The starting design is a 123-residue nanobody (VHH) that lays its CDR3 along a strand of the target, a Roadblock/LC7 domain-containing protein from Candidatus Sysuiplasma superficiale, and covers the neighbouring helical surface with hydrophobic side chains. All structures and binding effects here are computed predictions, not measurements.

Target: MAEGKTTNRKAEEKTLDRIVADAQLSSCSIVSKTGLLVAADSESTQKKETFAAMSAIVFSAAEALKNDVRDGKVTNIIASFESNRIIFVPINQNYILVGITKETGSESRSLKGMEEGASRLRKEAPWLN

Starting design: QVQLQESGGGLVQAGDSLRLSCAASGRTFGIHFMGWFRQAPGKEREFVAASTGDRGRYDSVKGRFTISRNNAKNTVYLQMNSLKPEDTAVYYCVAFDLTLRSNGGQFRIKMYWGQGTQVTVSS

Co-folded model of the target and the binder:
Amino acid sequence: MAEGKTTNRKAEEKTLDRIVADAQLSSCSIVSKTGLLVAADSESTQKKETFAAMSAIVFSAAEALKNDVRDGKVTNIIASFESNRIIFVPINQNYILVGITKETGSESRSLKGMEEGASRLRKEAPWLN
Amino acid sequence: QVQLQESGGGLVQAGDSLRLSCAASGRTFGIHFMGWFRQAPGKEREFVAASTGDRGRYDSVKGRFTISRNNAKNTVYLQMNSLKPEDTAVYYCVAFDLTLRSNGGQFRIKMYWGQGTQVTVSS
Repeated sequence: MAEGKTTNRKAEEKTLDRIVADAQLSSCSIVSKTGLLVAADSESTQKKETFAAMSAIVFSAAEALKNDVRDGKVTNIIASFESNRIIFVPINQNYILVGITKETGSESRSLKGMEEGASRLRKEAPWLN
Repeated sequence: QVQLQESGGGLVQAGDSLRLSCAASGRTFGIHFMGWFRQAPGKEREFVAASTGDRGRYDSVKGRFTISRNNAKNTVYLQMNSLKPEDTAVYYCVAFDLTLRSNGGQFRIKMYWGQGTQVTVSS
């Protein structure tokens, strides 16, 4: 069951492709909170280990700030740069769904699609626990 | 607003070292991350390294690049050793402001970018 933790996963790849389409994203990935790239959509042909590490750092900083103000859990992070946004949604205590919007995409539709996608991943890929 | 100013780029030979600096000025309250991206000709910007106020997180080119930070000066440094032609790129300083939130669990951050400094490594 734990075999292939570091390999491409076709089932997760298909789910990520569905999320990309539904949430109007240019790319979508599963990243561990320790900074490892776990899976990516089928059109992301290169592994993006440095992107995964940055994503974990951003999410960790948000969690640290949340703890300082005792304001519950981080539900999502939206980062703006240029004409794009990076959206971070926790899947569970160990994994993050990270999406990059299309330049003309709708932030609210992308966020909603990613939240639904994270819920689907929790159900369809229980090994992510 | 936050302004980021990079310095330290230039033309060097393979094997040389460079140290990039990026100073943040303006409304720097709330800046928790400072770091570096790079963009080679015809490629997308890619993350190089970042440092936080609490903990540095090093994620750079396999032991060749080291990030450091002077919090008193709001300045981040990228020490680049054993440079290779593939490191040729415009290096952009980035800073994140994490003080904006719209709900208790939602964070909105804005990425601030410098204008970039060219690093060219000839073979």

Numbering runs sequentially along each chain rather than by an antibody scheme. Binder G105, F107, I109 and M111 pair backbone to backbone with the target stretch from T75 to S80. The F107 side chain sits between helix and strand, against target A62, L65, K66, V74 and I77, while binder R108 forms a salt bridge with target E107. Binder H32, F33, F37, F47, F96 and L98 cover the helical face from target M54 to L65.

Binding with F33T and R108Q is predicted to worsen. Binder T33 still touches target I57, as the phenylalanine does. Q108, however, has no charge to pair with target E107 and only grazes I78 and S80, and binder M111 loses its backbone bond to target S80. The missing salt bridge is a plausible cause, though the two replacements are not separated.

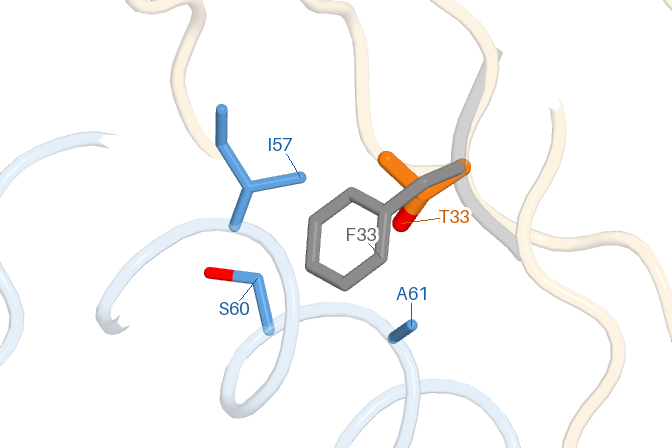
F33T beside target I57, S60 and A61, with the old binder laid onto the new pose, the old side chain gray, the new one orange and target residues blue. Only one of the repeated predictions is pictured each time, with dashes for its possible hydrogen bonds; only those that persist from model to model count as bonds in the text.

With F96I, G105T and F107D in place, predicted binding is far weaker than for the working design, which is still the starting sequence. No reliable pose emerges, so only the old contacts offer clues. Binder F96 rests on target M54 and V58, G105 pairs with T75 and N76, and F107 fills a largely hydrophobic pocket. Burying an aspartate there is probably costly, but any of the three may contribute.

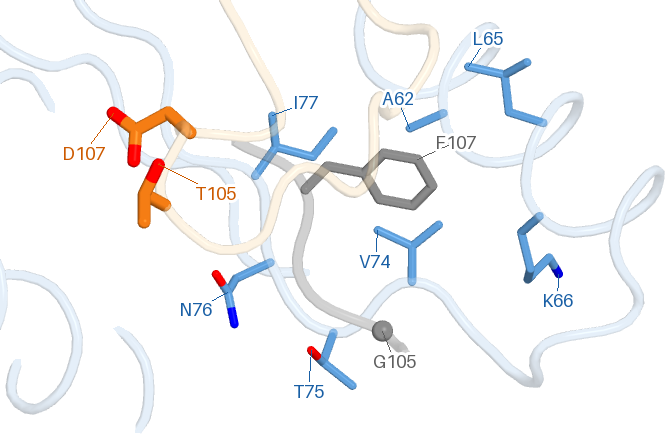
F107D and G105T laid onto the earlier pose, near target A62, L65, V74, T75 and I77.

H32N in the binder: predicted to be on par with the working design. The CDR1 histidine leans on target L65, whereas the smaller asparagine makes no lasting contact. Binder F47 meanwhile picks up target A53. The histidine contact appears dispensable, and the replacement is not kept.

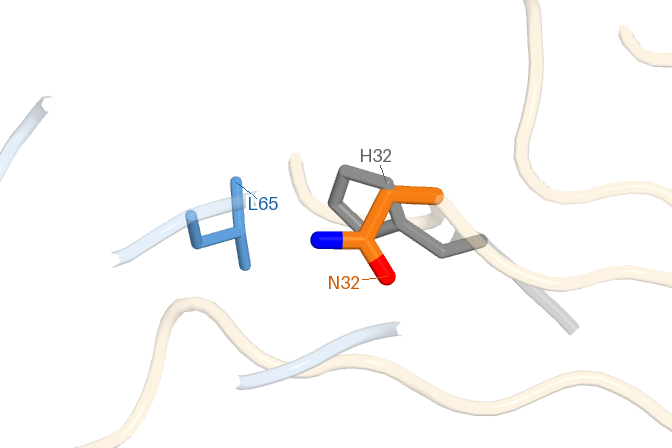
H32N beside target L65.

The G105R and R108Y variant is expected to bind far less strongly. It cannot be placed on the target with confidence. A long side chain replaces the glycine that pairs with target T75 and N76, and tyrosine cannot supply the salt bridge to target E107. Crowding at the strand and loss of charge are both reasonable guesses.

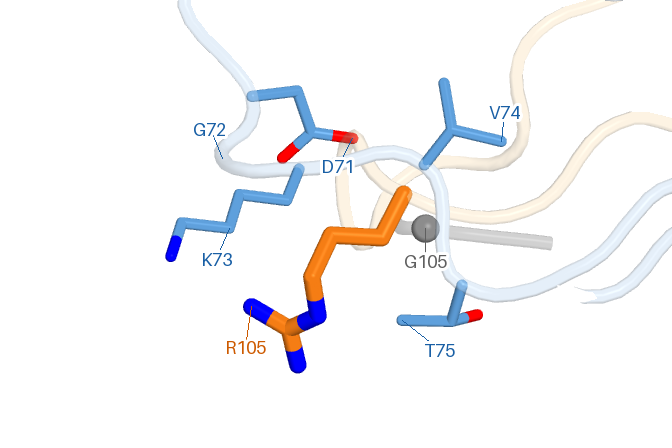
G105R laid onto the earlier pose, beside the target loop from D71 to T75.

Binding with R101N, Q106L and R108F is predicted to worsen sharply, and again the pose is uncertain. In the working design, binder R101 has no stable partner, Q106 hydrogen-bonds to target T75 and N76, and R108 pairs with target E107. The mutant removes two positive charges and a polar side chain from CDR3, which may suit this partly polar surface poorly.

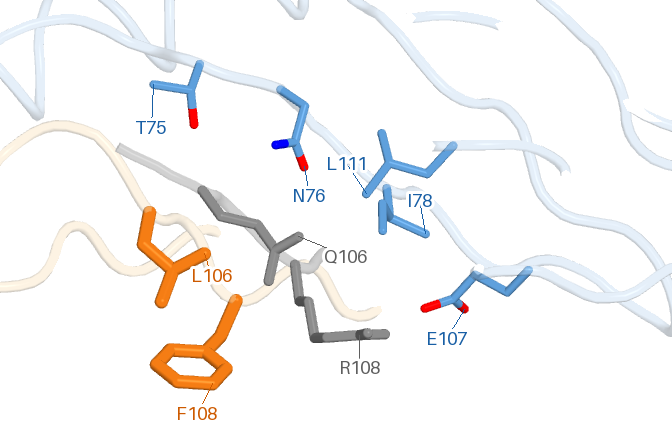
Q106L and R108F laid onto the earlier pose, near target T75, N76, I78 and E107.

With F107L in place, modelled binding is about the same as for the working design. Leucine keeps the backbone bonds to target N76 and I78 and still touches V74 and I77, but gives up A62, L65 and K66 on the helix. The pose shifts, bringing binder F33 and F47 onto target A56 and binder Y58 onto target F59. These contacts may offset the losses. F107 stays.

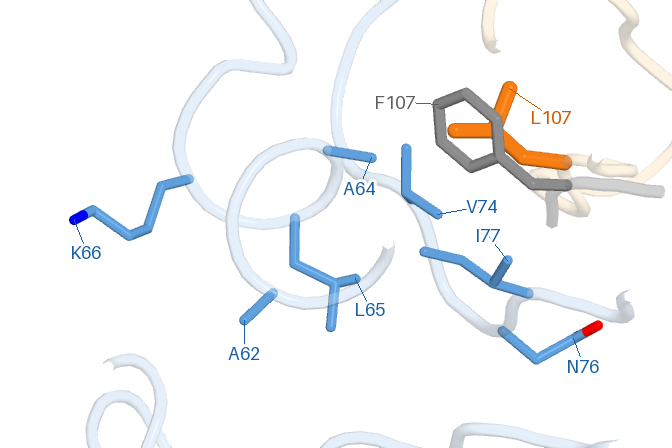
F107L among target A62, L65, K66, V74 and I77.

F96G and G104T in the binder: predicted to be a better binder than the working design. G96 gives up the ring contacts with target M54 and V58, while T104 adds a backbone hydrogen bond to target T75 where glycine has no steady contact. Binder F47, A50 and T52 gain target A53, I57 and A61, respectively, although M111 loses its bond to target S80. Removing the ring may let the nanobody settle against the helix, but the credit cannot be divided. Both replacements enter the working design.

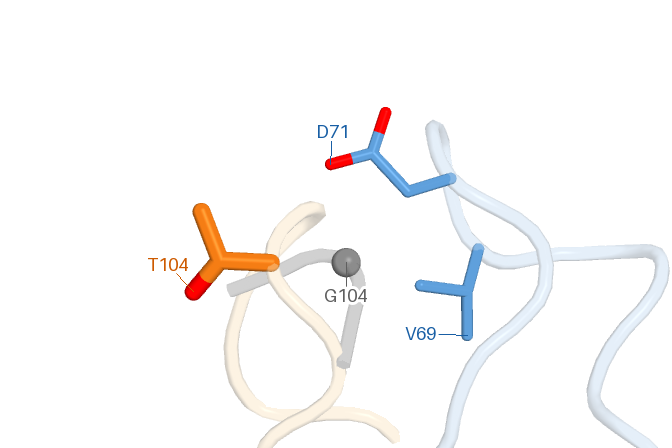
G104T near target V69 and D71.

The A50I variant is predicted to bind about as strongly as the working design. Either side chain at this CDR2 position touches target I57. With isoleucine, binder F33 and F47 lose I57, while F47 gains target T50 and binder Y58 gains target A53. The added bulk seems only to redistribute the packing, and A50 remains.

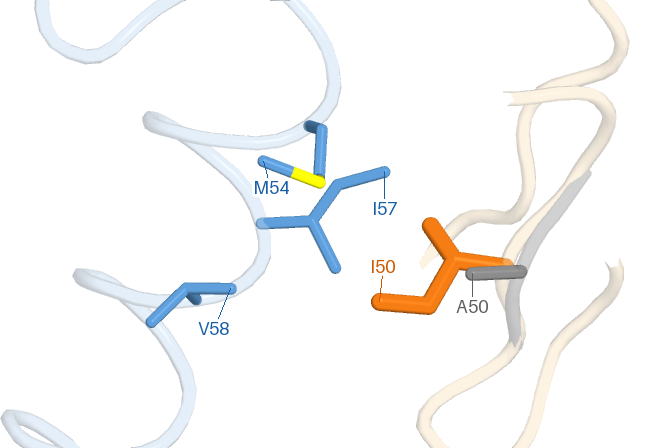
A50I near target M54, I57 and V58, with the old binder laid onto the new pose.

Binding with F107V and R108M is expected to worsen. Valine preserves its backbone pairing but no longer reaches target L65 or V69. Methionine lies on target I78 and avoids the arginine's proximity to positively charged target R85, yet forfeits the salt bridge to E107. Binder N103 and G105 also lose backbone bonds to target R70 and N76. An underfilled pocket and the lost charge could both matter.

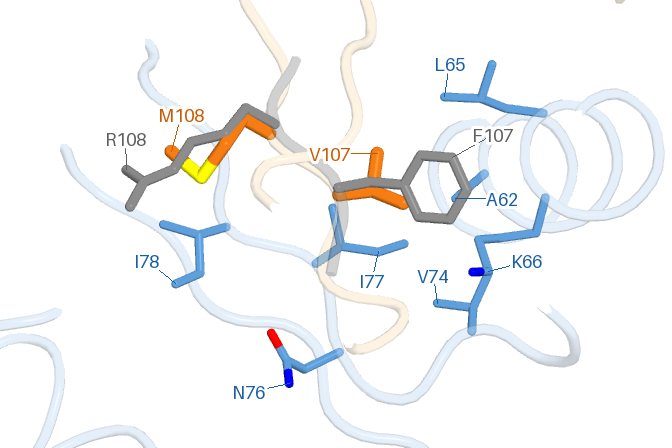
F107V and R108M near target A62, L65, V74, I77 and I78.

With H32F and G105S in place, computed binding is weaker than for the working design. Binder residue 32 moves its contact from target L65 to A61. S105 hydrogen-bonds to the target K73 backbone and stays paired with T75, but lacks the glycine's bond to N76. Binder Y58 also comes off target I57 and S60. Disturbed strand pairing is one possible cause, with the share of H32F unknown.

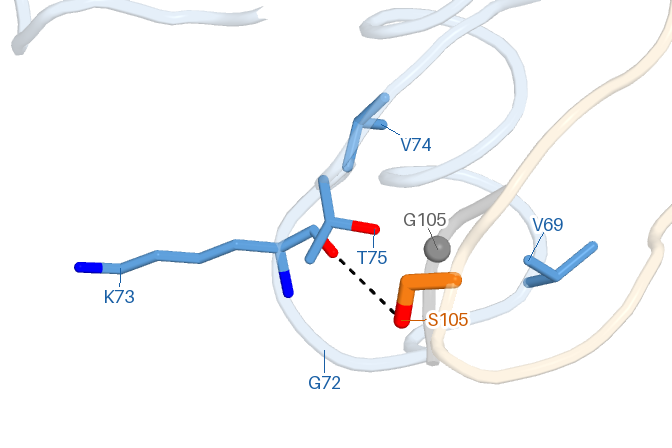
G105S beside target V69, K73, V74 and T75.

A50Y, Y58I and R108I in the binder: predicted to be a far poorer binder than the working design. In CDR2, Y50 touches target I57 and hydrogen-bonds to S60, much as Y58 does before replacement, while I58 loses steady contact. Binder I108 rests on target I78 without a salt bridge, though binder R101 now pairs with target E107. With so much apparently compensated, the contacts do not explain the size of the drop.

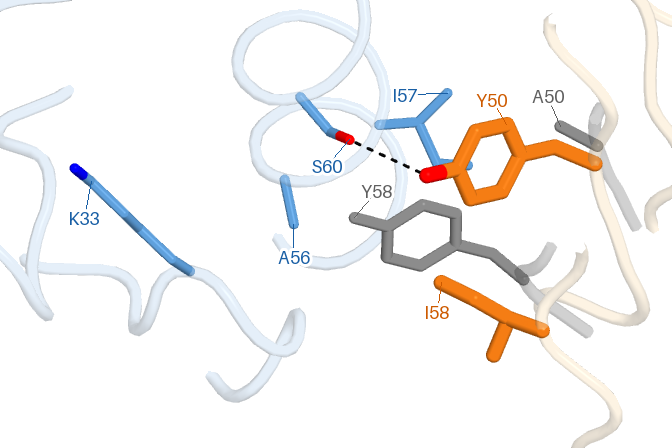
Y58I and A50Y near target K33, A56, I57 and S60.

The T104W variant is expected to bind about as strongly. Tryptophan keeps the backbone hydrogen bond to target T75, and its large ring finds no new partner. This suggests that binder position 104 acts mainly through its backbone. T104 is retained.

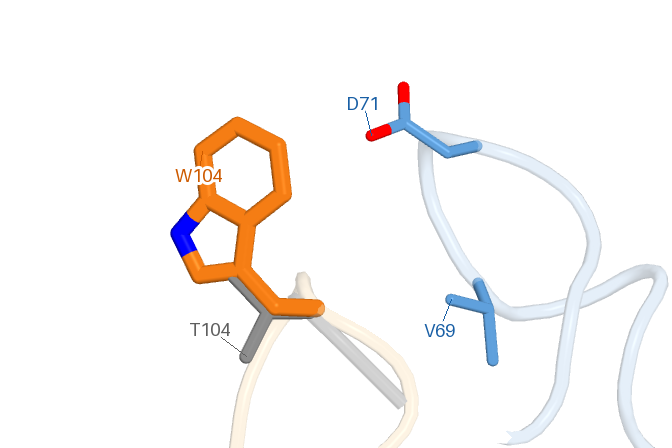
T104W near target V69 and D71.

Binding with Q106E is predicted to hold. Glutamate still lies against target N76 but loses the glutamine's hydrogen bond to it. That bond appears to count for little here, and the working design is unchanged.

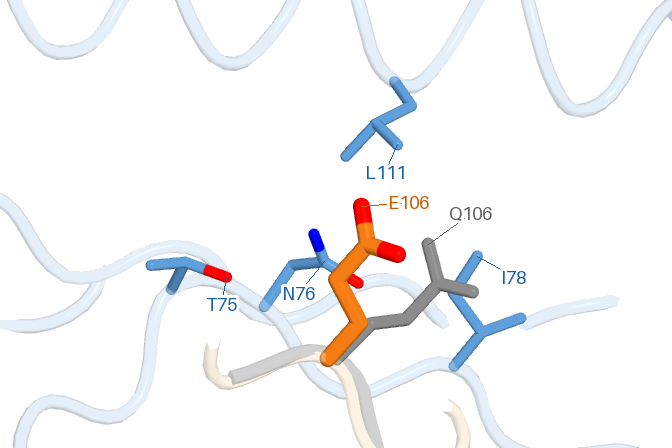
Q106E beside target T75, N76 and I78.

With I109L in place, predicted binding is stronger than for the working design. Leucine keeps the backbone bond to target I78 and the contacts with V58 and A79, while leaving I77. Framework F47 of the binder gains target T50 and M54, as binder M111 loses M54 and Y58 loses its packing on target S60. Moving the side-chain branch away from the backbone may allow a better fit between strand and helix. I109L is carried forward.

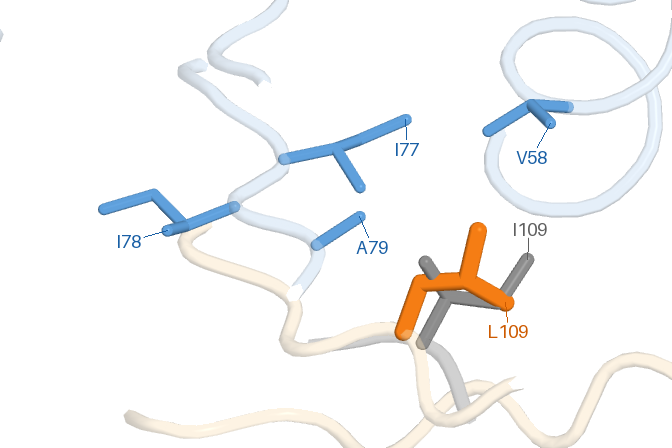
I109L among target V58, I77, I78 and A79.

F107I in the binder: expected to be a poorer binder than the working design. Isoleucine holds the backbone bonds and most of the pocket but falls short of target V69. Binder L98 loses target L65, F47 loses target M54, and G105 loses its bond to target N76. That bond also disappears in the valine mutant, so branching next to the backbone may strain the pairing in a way that leucine avoids.

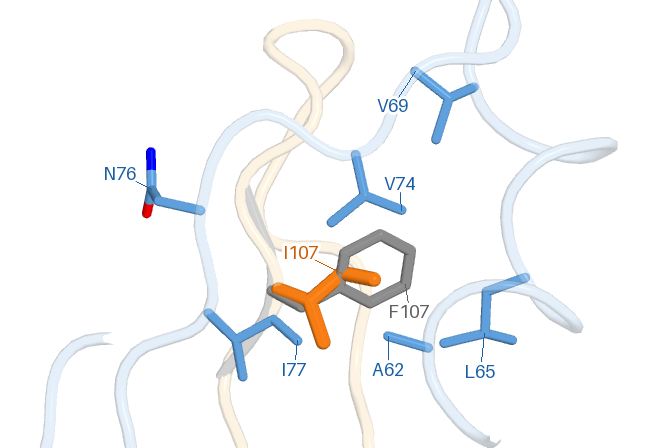
F107I among target A62, L65, V69, V74 and I77.

The H32Q, R55L and Q106S variant is predicted to bind more strongly. Binder Q32 keeps the contact with target L65. In CDR2, R55 only brushes target A64, and L55 has no lasting contact. S106 hydrogen-bonds to target N76, against which the glutamine by now merely rests, while binder L100 loses target D68 and V69. The new bond may help, but the neutral Q106E result argues for caution, and the contacts give no clear cause. All three replacements are kept.

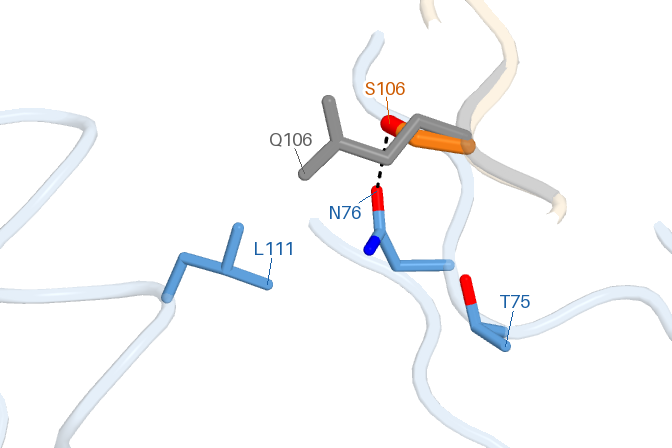
Q106S beside target T75, N76 and L111.

The best design overall carries H32Q, R55L, F96G, G104T, Q106S and I109L. It is predicted to bind far better than the starting design, and its interface is modelled with confidence.

Final design: QVQLQESGGGLVQAGDSLRLSCAASGRTFGIQFMGWFRQAPGKEREFVAASTGDLGRYDSVKGRFTISRNNAKNTVYLQMNSLKPEDTAVYYCVAGDLTLRSNTGSFRLKMYWGQGTQVTVSS

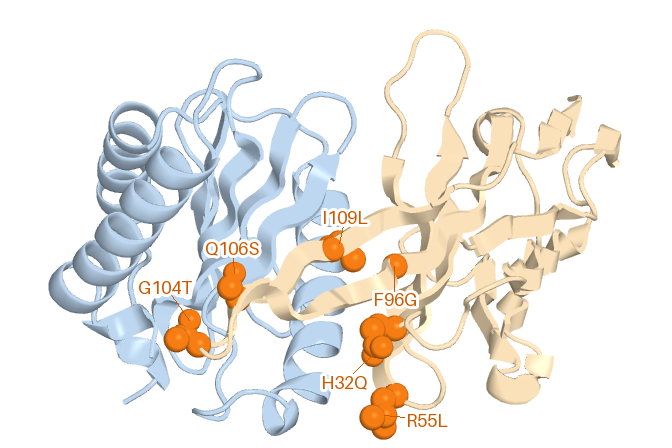
The whole final complex, with the target pale blue, the binder pale orange and side chains that differ from the start as orange spheres.

Against this target, the predictions favor a CDR3 that pairs its backbone with target T75, N76 and I78 through binder positions 105, 107 and 109. Glycine is the safest choice at 105. Phenylalanine at 107 spans the pocket between helix and strand, with leucine tolerated in a shifted pose, and leucine beats isoleucine at 109. Binder R108, joined in the final design by R101, offers positive charge to target E107. Hydrophobic binder residues F33, F37, F47, A50, Y58 and L98 cover the helical face, and W113 rests on target F81. Binder positions 32, 104 and 106 accept more than one kind of side chain, and 96 needs no ring, at least alongside T104.

The predictions disfavor beta-branched residues at binder position 107, and probably a buried charge there, while extra bulk at 50 brings no gain. Every mutant that replaces G105 or R108 fares worse, so both are best left alone, although neither is ever changed in isolation.